# A minibinder against the Cryptosporidium AP complex subunit sigma

The site on the Cryptosporidium AP complex subunit sigma posed a mixed chemical problem. A helix rich in aromatic and aliphatic side chains ran beside loops carrying acids and amides, so a binder had to cover a greasy surface without leaving nearby polar groups buried and unpaired.

Target sequence: MIHFLLLQNIKGRTRFARWYTILTYKERKYLEEEIQIKIANIENQNISYFNIGNKKIVYKRFSNIYIIVGIDNNDNYLFASCLIQLIAEITQKRLQRISEIDIVYQSKRFSAIIDEIVMGGEVIDTSIPNILKRLRYI

Starting minibinder, 69 residues: DRLYREAKEFFDAVERSVAPPFREEFRQFKDQVLRDFRSGKNRKRALSTLNMLRVFAKNDGTARRLFLN

Backbone model:
Amino acid sequence: MIHFLLLQNIKGRTRFARWYTILTYKERKYLEEEIQIKIANIENQNISYFNIGNKKIVYKRFSNIYIIVGIDNNDNYLFASCLIQLIAEITQKRLQRISEIDIVYQSKRFSAIIDEIVMGGEVIDTSIPNILKRLRYI
Amino acid sequence: DRLYREAKEFFDAVERSVAPPFREEFRQFKDQVLRDFRSGKNRKRALSTLNMLRVFAKNDGTARRLFLN
Repeated sequence: MIHFLLLQNIKGRTRFARWYTILTYKERKYLEEEIQIKIANIENQNISYFNIGNKKIVYKRFSNIYIIVGIDNNDNYLFASCLIQLIAEITQKRLQRISEIDIVYQSKRFSAIIDEIVMGGEVIDTSIPNILKRLRYI
Repeated sequence: DRLYREAKEFFDAVERSVAPPFREEFRQFKDQVLRDFRSGKNRKRALSTLNMLRVFAKNDGTARRLFLN
């Protein structure tokens, strides 16, 4: 199960969040802060993931932001890495590039991209042509 | 079985496209996806991973980016 999707800038400020599990405000803030700290300390590893409690945190950097996915600890890294790449490719096609400014300026369009791919913590569509077709009128 | 063999052949081909320093890490993740594909408990997630990977497998640069930050 996907627990959350976050975008953080390189300073660790969260610019987008989707929470697919029920978490209190304190739990959300704890995760955001721990993820910021871990990414700052782990960036030079070949494979970009770490654990927080029972969750696996997978992330990738694109320009000045990180796309970050939290999955079940027993979920496969490849699933999350592929999901991040799919999000990035669709975002590139819809918003022209992936950057903090574009995500903030076009947050409604970015939100629509995420909701076409992930619903209720599950991937519901992986077809780039189908997803782009459905997004045409947003 | 045929679906499993085809999936394994596909992953083995992708493994050869991954840069040498990352091949062992890819192999570990590949083996887990293939086990999940057979197990039934995580089969849907393994199929989703397979489908997404097929989208990217034709681009050697994309395969490398799946393992690099």

Every structure and outcome here was computed, and no affinity was measured. A script chose the edits, and each candidate was built on and compared with the best design so far, called the baseline. Target residues are marked as such, and all others belong to the binder.

In the starting model, binder helix 2 lay against target I47 and N76 to L78. Helix 3 followed the target helix from L78 to E89, while helix 4 and the tail reached the target strand around K60.

## Contacts from helices 2 and 3

According to the prediction, the F22K candidate bound the target about as well as the starting design, which remained the baseline. F22 in helix 2 had rested against target N46, and lysine did the same. The aromatic ring therefore seemed dispensable beside this polar loop residue.

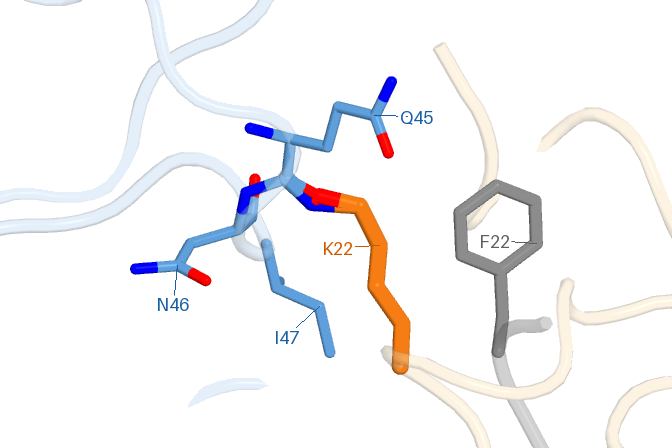
F22K beside target Q45, N46 and I47, with the old side chain in gray, the new one in orange and target residues in blue. Each close-up shows one of several predicted models, with close polar atoms joined by dashes; a bond that most other predictions lack is treated as absent in the text.

For T49K/L68S, the computed result was a large loss of binding relative to the baseline. T49 had sat against target L78 and F79, and L68 had made a backbone hydrogen bond to target K60. The edited binder could not be placed reliably, so its contacts were unknown. A charge pushed onto a hydrophobic patch was a plausible cause, but the edits were not separated.

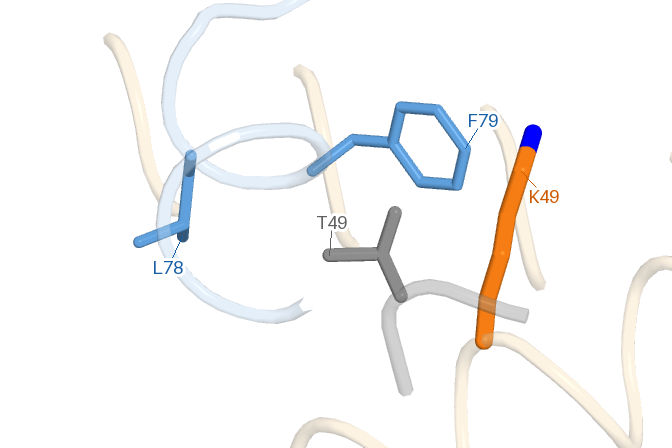
T49K with target L78 and F79.

The edit was R45H, and the predicted hold on the target became much looser. R45 in helix 3 had formed salt bridges with target D75 and E122 while leaning on target F79. No trustworthy binding arrangement emerged for the candidate. Histidine is shorter and mostly uncharged, so it probably could not span those acids.

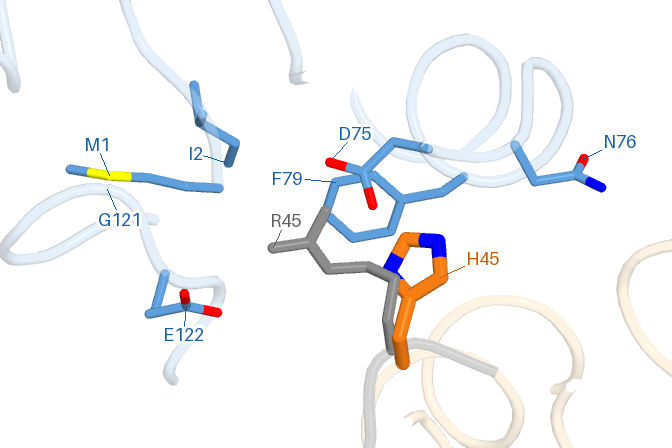
R45H laid onto the earlier design's pose, with target D75, N76, F79 and E122 among the residues drawn.

## Around target Y77 and L78

Against the baseline, F29Q raised predicted affinity and was carried forward. F29 in helix 2 had touched target I47, Y77 and L78, with a backbone hydrogen bond to target N76. Glutamine gave up target I47, kept the rest and added a hydrogen bond to the backbone of target Y77. An amide may have suited this boundary between loop and helix because it could satisfy a polar group that a phenyl ring could only cover.

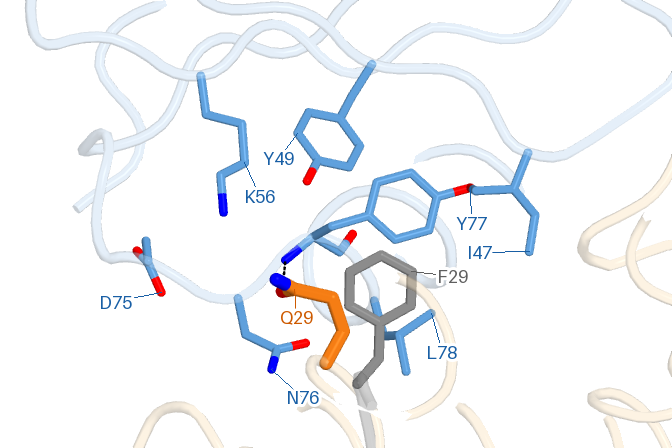
F29Q near target I47, N76, Y77 and L78.

Once F11V was introduced, the binder was predicted to bind more tightly, and this candidate became the baseline. F11 in helix 1 had lain against target L78, which the smaller valine hardly reached. Reduced contact did not explain the gain, although removing bulk may have let the neighbouring helices settle better.

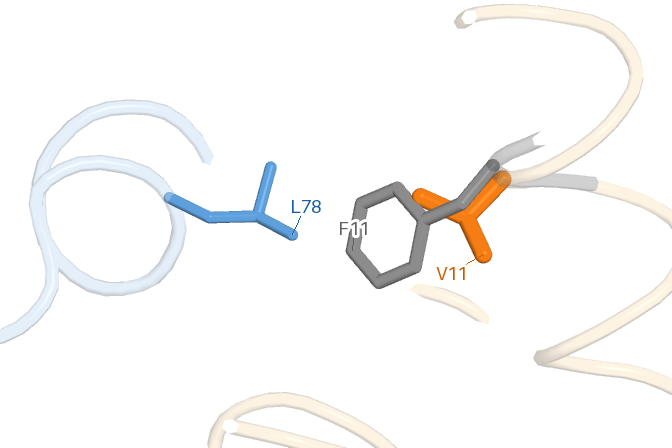
F11V with target L78.

The prediction had Q29E/T62M binding better than the baseline, and both edits were kept. E29 lost the glutamine's hydrogen bonds to target N76 and Y77 but lay against target Y77 and L78. In helix 4, T62 had by then no consistent contact, whereas methionine reached target E89 and I128. Binder E25 also gained a hydrogen bond to target Y77, and K44 met target E122. The longer nonpolar side chain at 62 offered a plausible explanation, but neither edit could be credited alone.

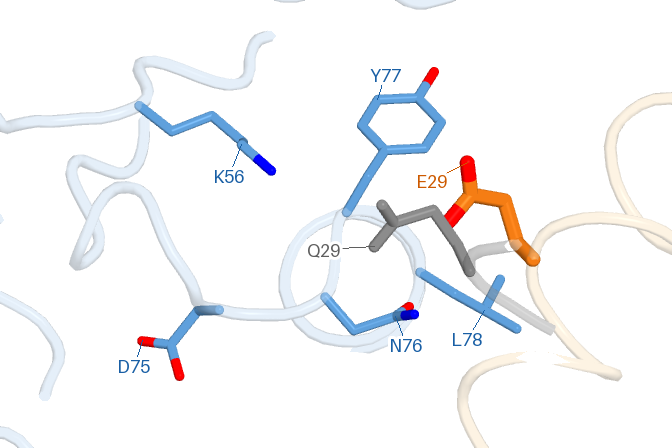
Q29E near target K56, D75, N76, Y77 and L78.

## Helix 3 and the acidic loops

Computed binding for R45K/L68R showed a loss relative to the baseline. K45 kept the salt bridge to target D75 and the contact with target F79 but no longer paired with target E122. In the tail, R68 lost the backbone hydrogen bond to target K60 and only grazed target N46 and K60. Either change could have contributed.

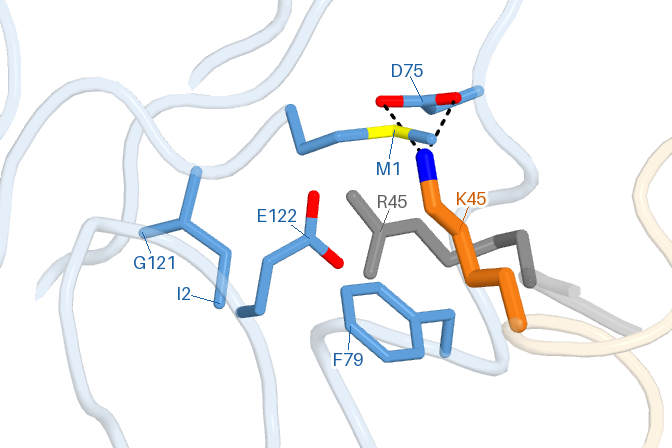
R45K, from the paired edit, near target D75, F79 and E122.

With R45K alone, the modelled hold was much looser. Lysine again paired with target D75 but not E122, and binder K44 also lost target E122. Positive charge was apparently insufficient without the reach and breadth of arginine's guanidinium group. The milder loss alongside L68R suggested some compensation, which the contacts did not explain.

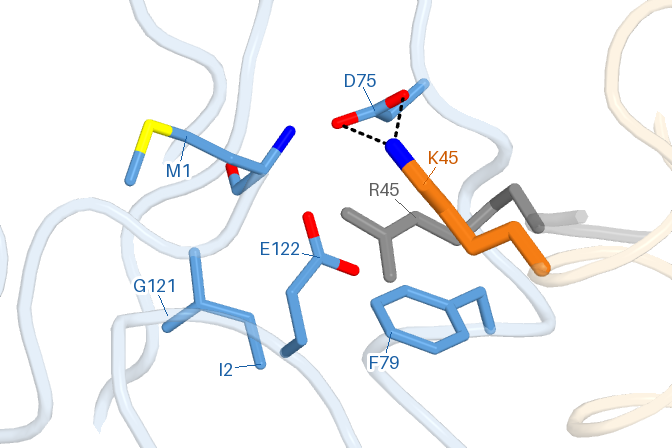
R45K alone, near target D75, F79 and E122.

Relative to the baseline, K44R/F56M lowered expected affinity. K44 had rested on target E122, but arginine found no stable partner. M56 preserved the phenylalanine's contacts with target C82 and Q85, while elsewhere E25 lost its hydrogen bond to target Y77. The local contacts pointed toward position 44 without isolating it.

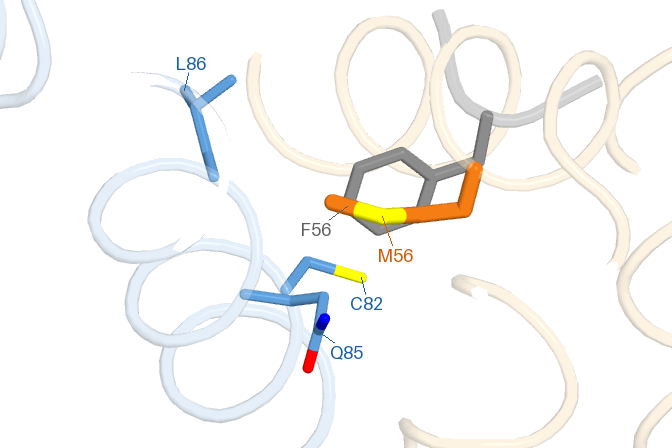
F56M with target C82, Q85 and L86.

## Around target L78 and F79

With T49I in place, the binder was predicted to bind far more loosely. Isoleucine kept the threonine's contacts with target L78 and F79 and added target N76, but V33 lost target N76 and L78, and E25 lost its bond to target Y77. The larger side chain may have crowded helix 2 out of position, despite being a good chemical match for the patch.

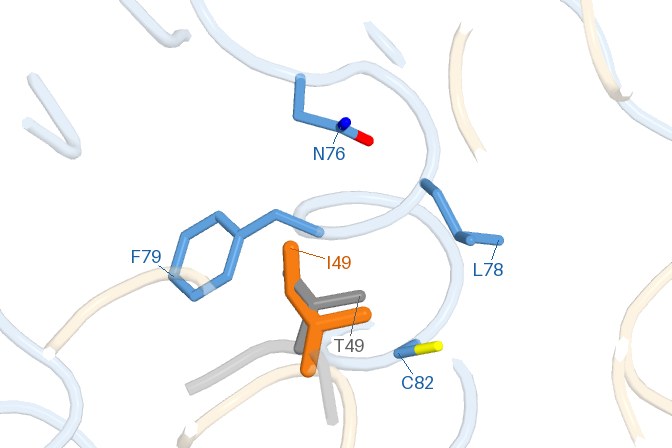
T49I with target N76, L78, F79 and C82.

By prediction, S48Q bound the target worse than the baseline. S48 had sat against target F79, whereas glutamine reached over to target V123 and hydrogen-bonded to its backbone. K44 also lost target E122. The new bond apparently did not repay the lost contacts and the cost of ordering a longer side chain.

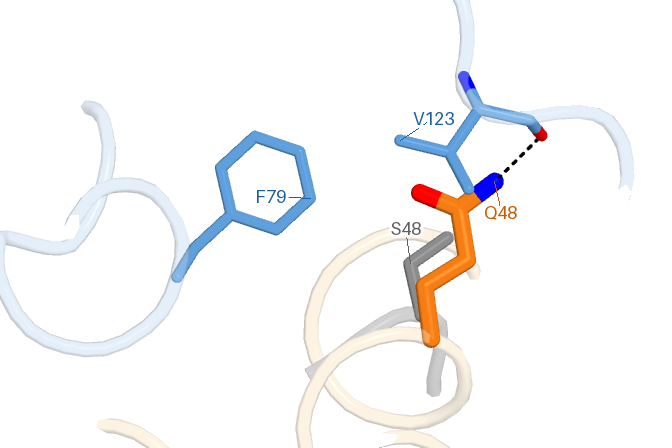
S48Q with target F79 and V123.

When binding was computed for V33T/N51K, the result was a large loss. V33 had touched target N76 and L78, while threonine hydrogen-bonded to target N76 and left the leucine. F26 and E29 lost target L78 as well. Position 51 only brushed target T126 before and after. Uncovering the leucine was a likely cost, though the added lysine could not be cleared.

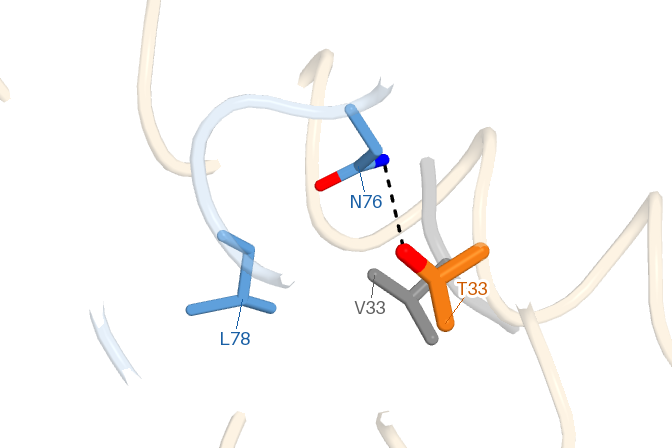
V33T with target N76 and L78.

## The target helix and neighbouring strand

The edits were S48Q/F56L, and the predicted hold was looser. Q48 again traded target F79 for a hydrogen bond to the backbone of target V123, while L56 retained target C82 and Q85. Since S48Q had already been unfavourable alone, this candidate said little about the leucine.

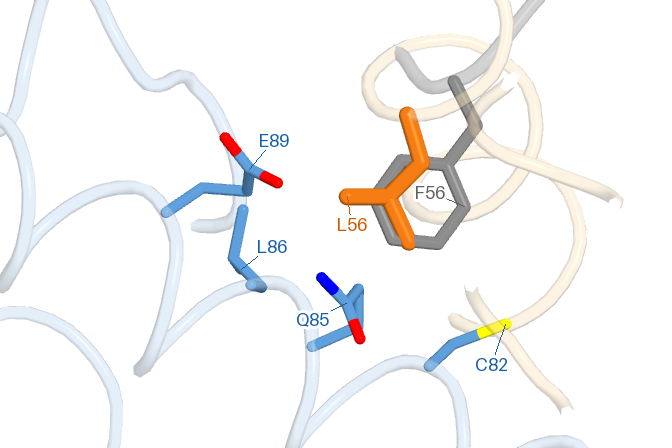
F56L with target C82, Q85, L86 and E89.

N51A/F56M kept predicted affinity about level with the baseline and was not carried forward. Alanine, like asparagine, scarcely reached target T126. M56 held target C82 and Q85, and M62 gained target Q85 and L86. Methionine thus appeared tolerable at 56, at least in this pairing, which added to the suspicion that K44R had caused the earlier loss.

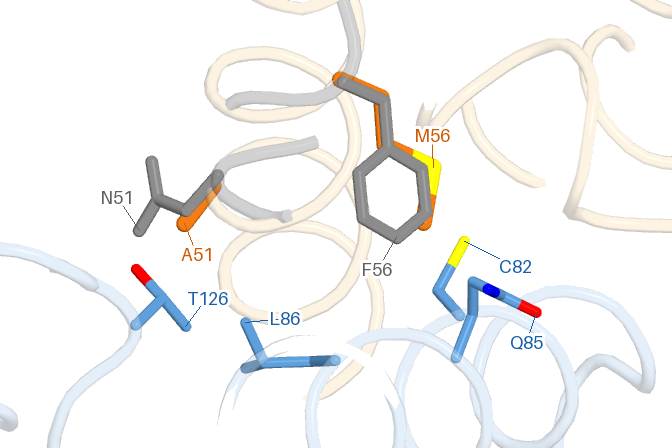
F56M and N51A with target C82, Q85, L86 and T126.

Once F56L was made alone, the binder bound more loosely in the prediction. Leucine still met target C82 and Q85, but E29 and V33 lost target L78, and E25 lost its bond to target Y77. A short, branched side chain may have filled this surface less well than a flat ring or a flexible methionine.

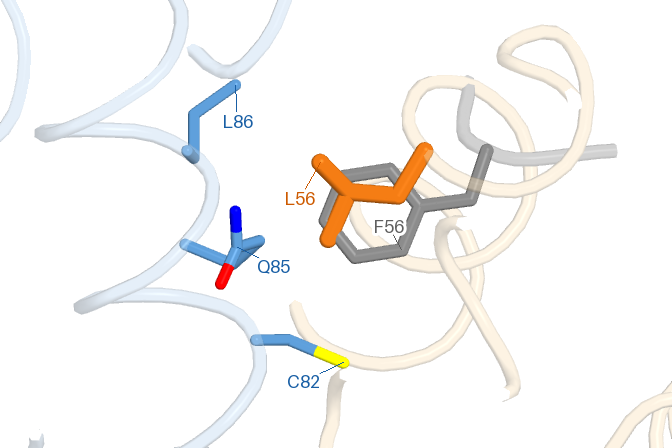
F56L with target C82, Q85 and L86.

According to the prediction, L66V bound far worse than the baseline. L66 in helix 4 had nestled against target S81, C82 and Q85 and made a backbone hydrogen bond to target K60. Valine retained only target Q85. It was probably too short for the space, and its branching near the backbone may have disturbed the end of the helix.

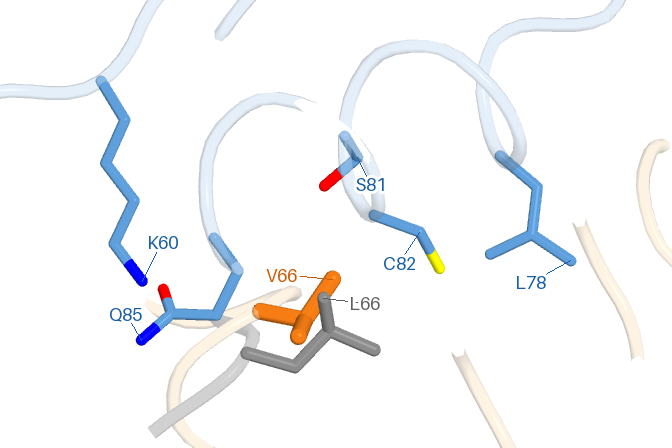
L66V with target K60, L78, S81, C82 and Q85.

For T49I/V55L, modelled binding fell far below the baseline. T49 had contacted target L78 and F79, and V55 had contacted target I128, but the candidate's placement was too uncertain to assign new contacts. T49I alone had produced a large loss, so the effect of V55L remained unknown.

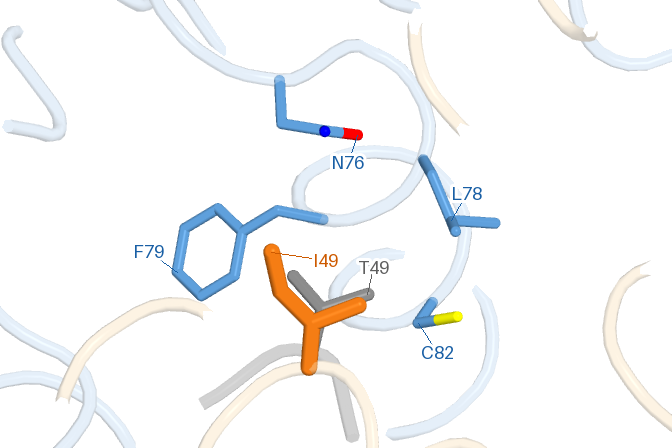
T49I, from the paired edit, with target N76, L78, F79 and C82.

The change to K30R/R65K loosened the predicted hold. Position 30 stayed at the fringe of target L78. K65 kept the arginine's salt bridge to target E89 and backbone hydrogen bond to target K60, and added contact with target Q85. However, L66 lost its own bond to target K60, and E25 and V33 lost target Y77 and L78 respectively. These indirect changes may have mattered, but could not be assigned to either edit.

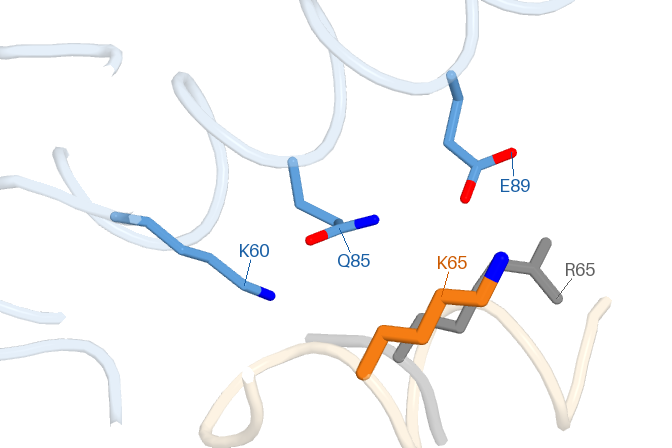
R65K with target K60, Q85 and E89.

Compared with the baseline, F22D/F56S sharply lowered predicted affinity. Position 22 made only glancing contact with target N46 before and after. Serine at 56 lost target C82 and hardly reached target Q85. Removing that nonpolar cover was the likelier cause, although aspartate at 22 was never tested alone.

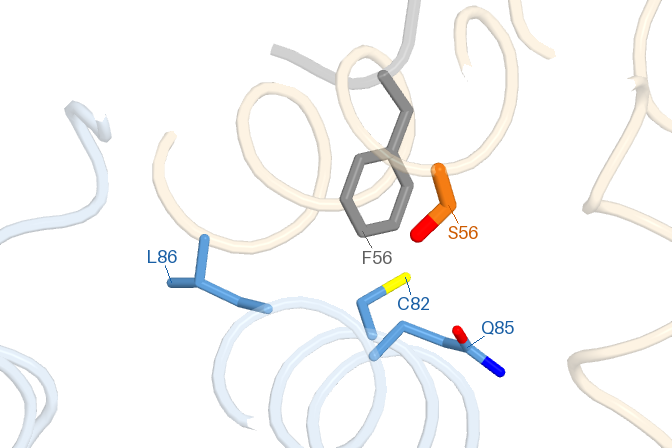
F56S with target C82, Q85 and L86.

## The whole interface

The best design was the Q29E/T62M candidate, which differed from the start by F11V/F29E/T62M. It was predicted to bind far better than the starting design, and its interface was modelled with confidence.

Final sequence: DRLYREAKEFVDAVERSVAPPFREEFRQEKDQVLRDFRSGKNRKRALSTLNMLRVFAKNDGMARRLFLN

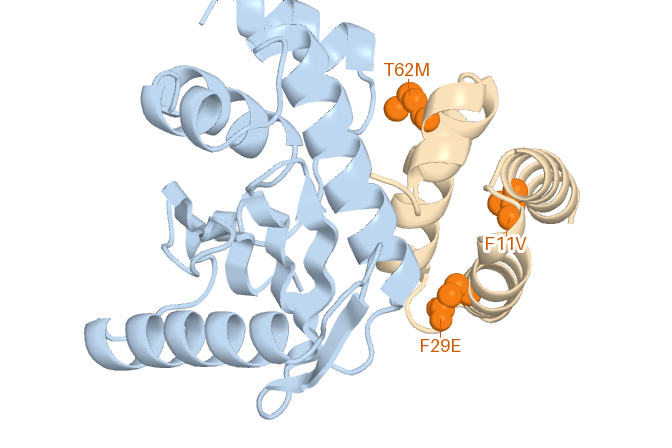
The final complex, with the target in pale blue, the binder in pale orange and the side chains changed by F11V/F29E/T62M as orange spheres.

The predictions favoured an interface centred on helix 3, with arginine at 45 bridging target D75 and E122, and small side chains, S48 and T49, against target F79. M52 and L53 covered the hydrophobic surface around target C82, though neither was varied. Position 56 appeared to need a large nonpolar side chain, phenylalanine or possibly methionine, and position 66 needed leucine's reach toward target S81 and C82.

Around that centre, the predictions preferred valine to phenylalanine at 11 and glutamine to phenylalanine at 29. Glutamate at 29 together with methionine at 62 did better still. F26 and V33 covered target L78, and E25 hydrogen-bonded to target Y77, a bond missing from many of the poorer candidates.

The predictions argued against lysine or histidine at 45, added bulk at 48 or 49, and shorter side chains at 56 or 66. Even edits as conservative as arginine to lysine or leucine to valine were costly where the fit seemed to depend on length and shape.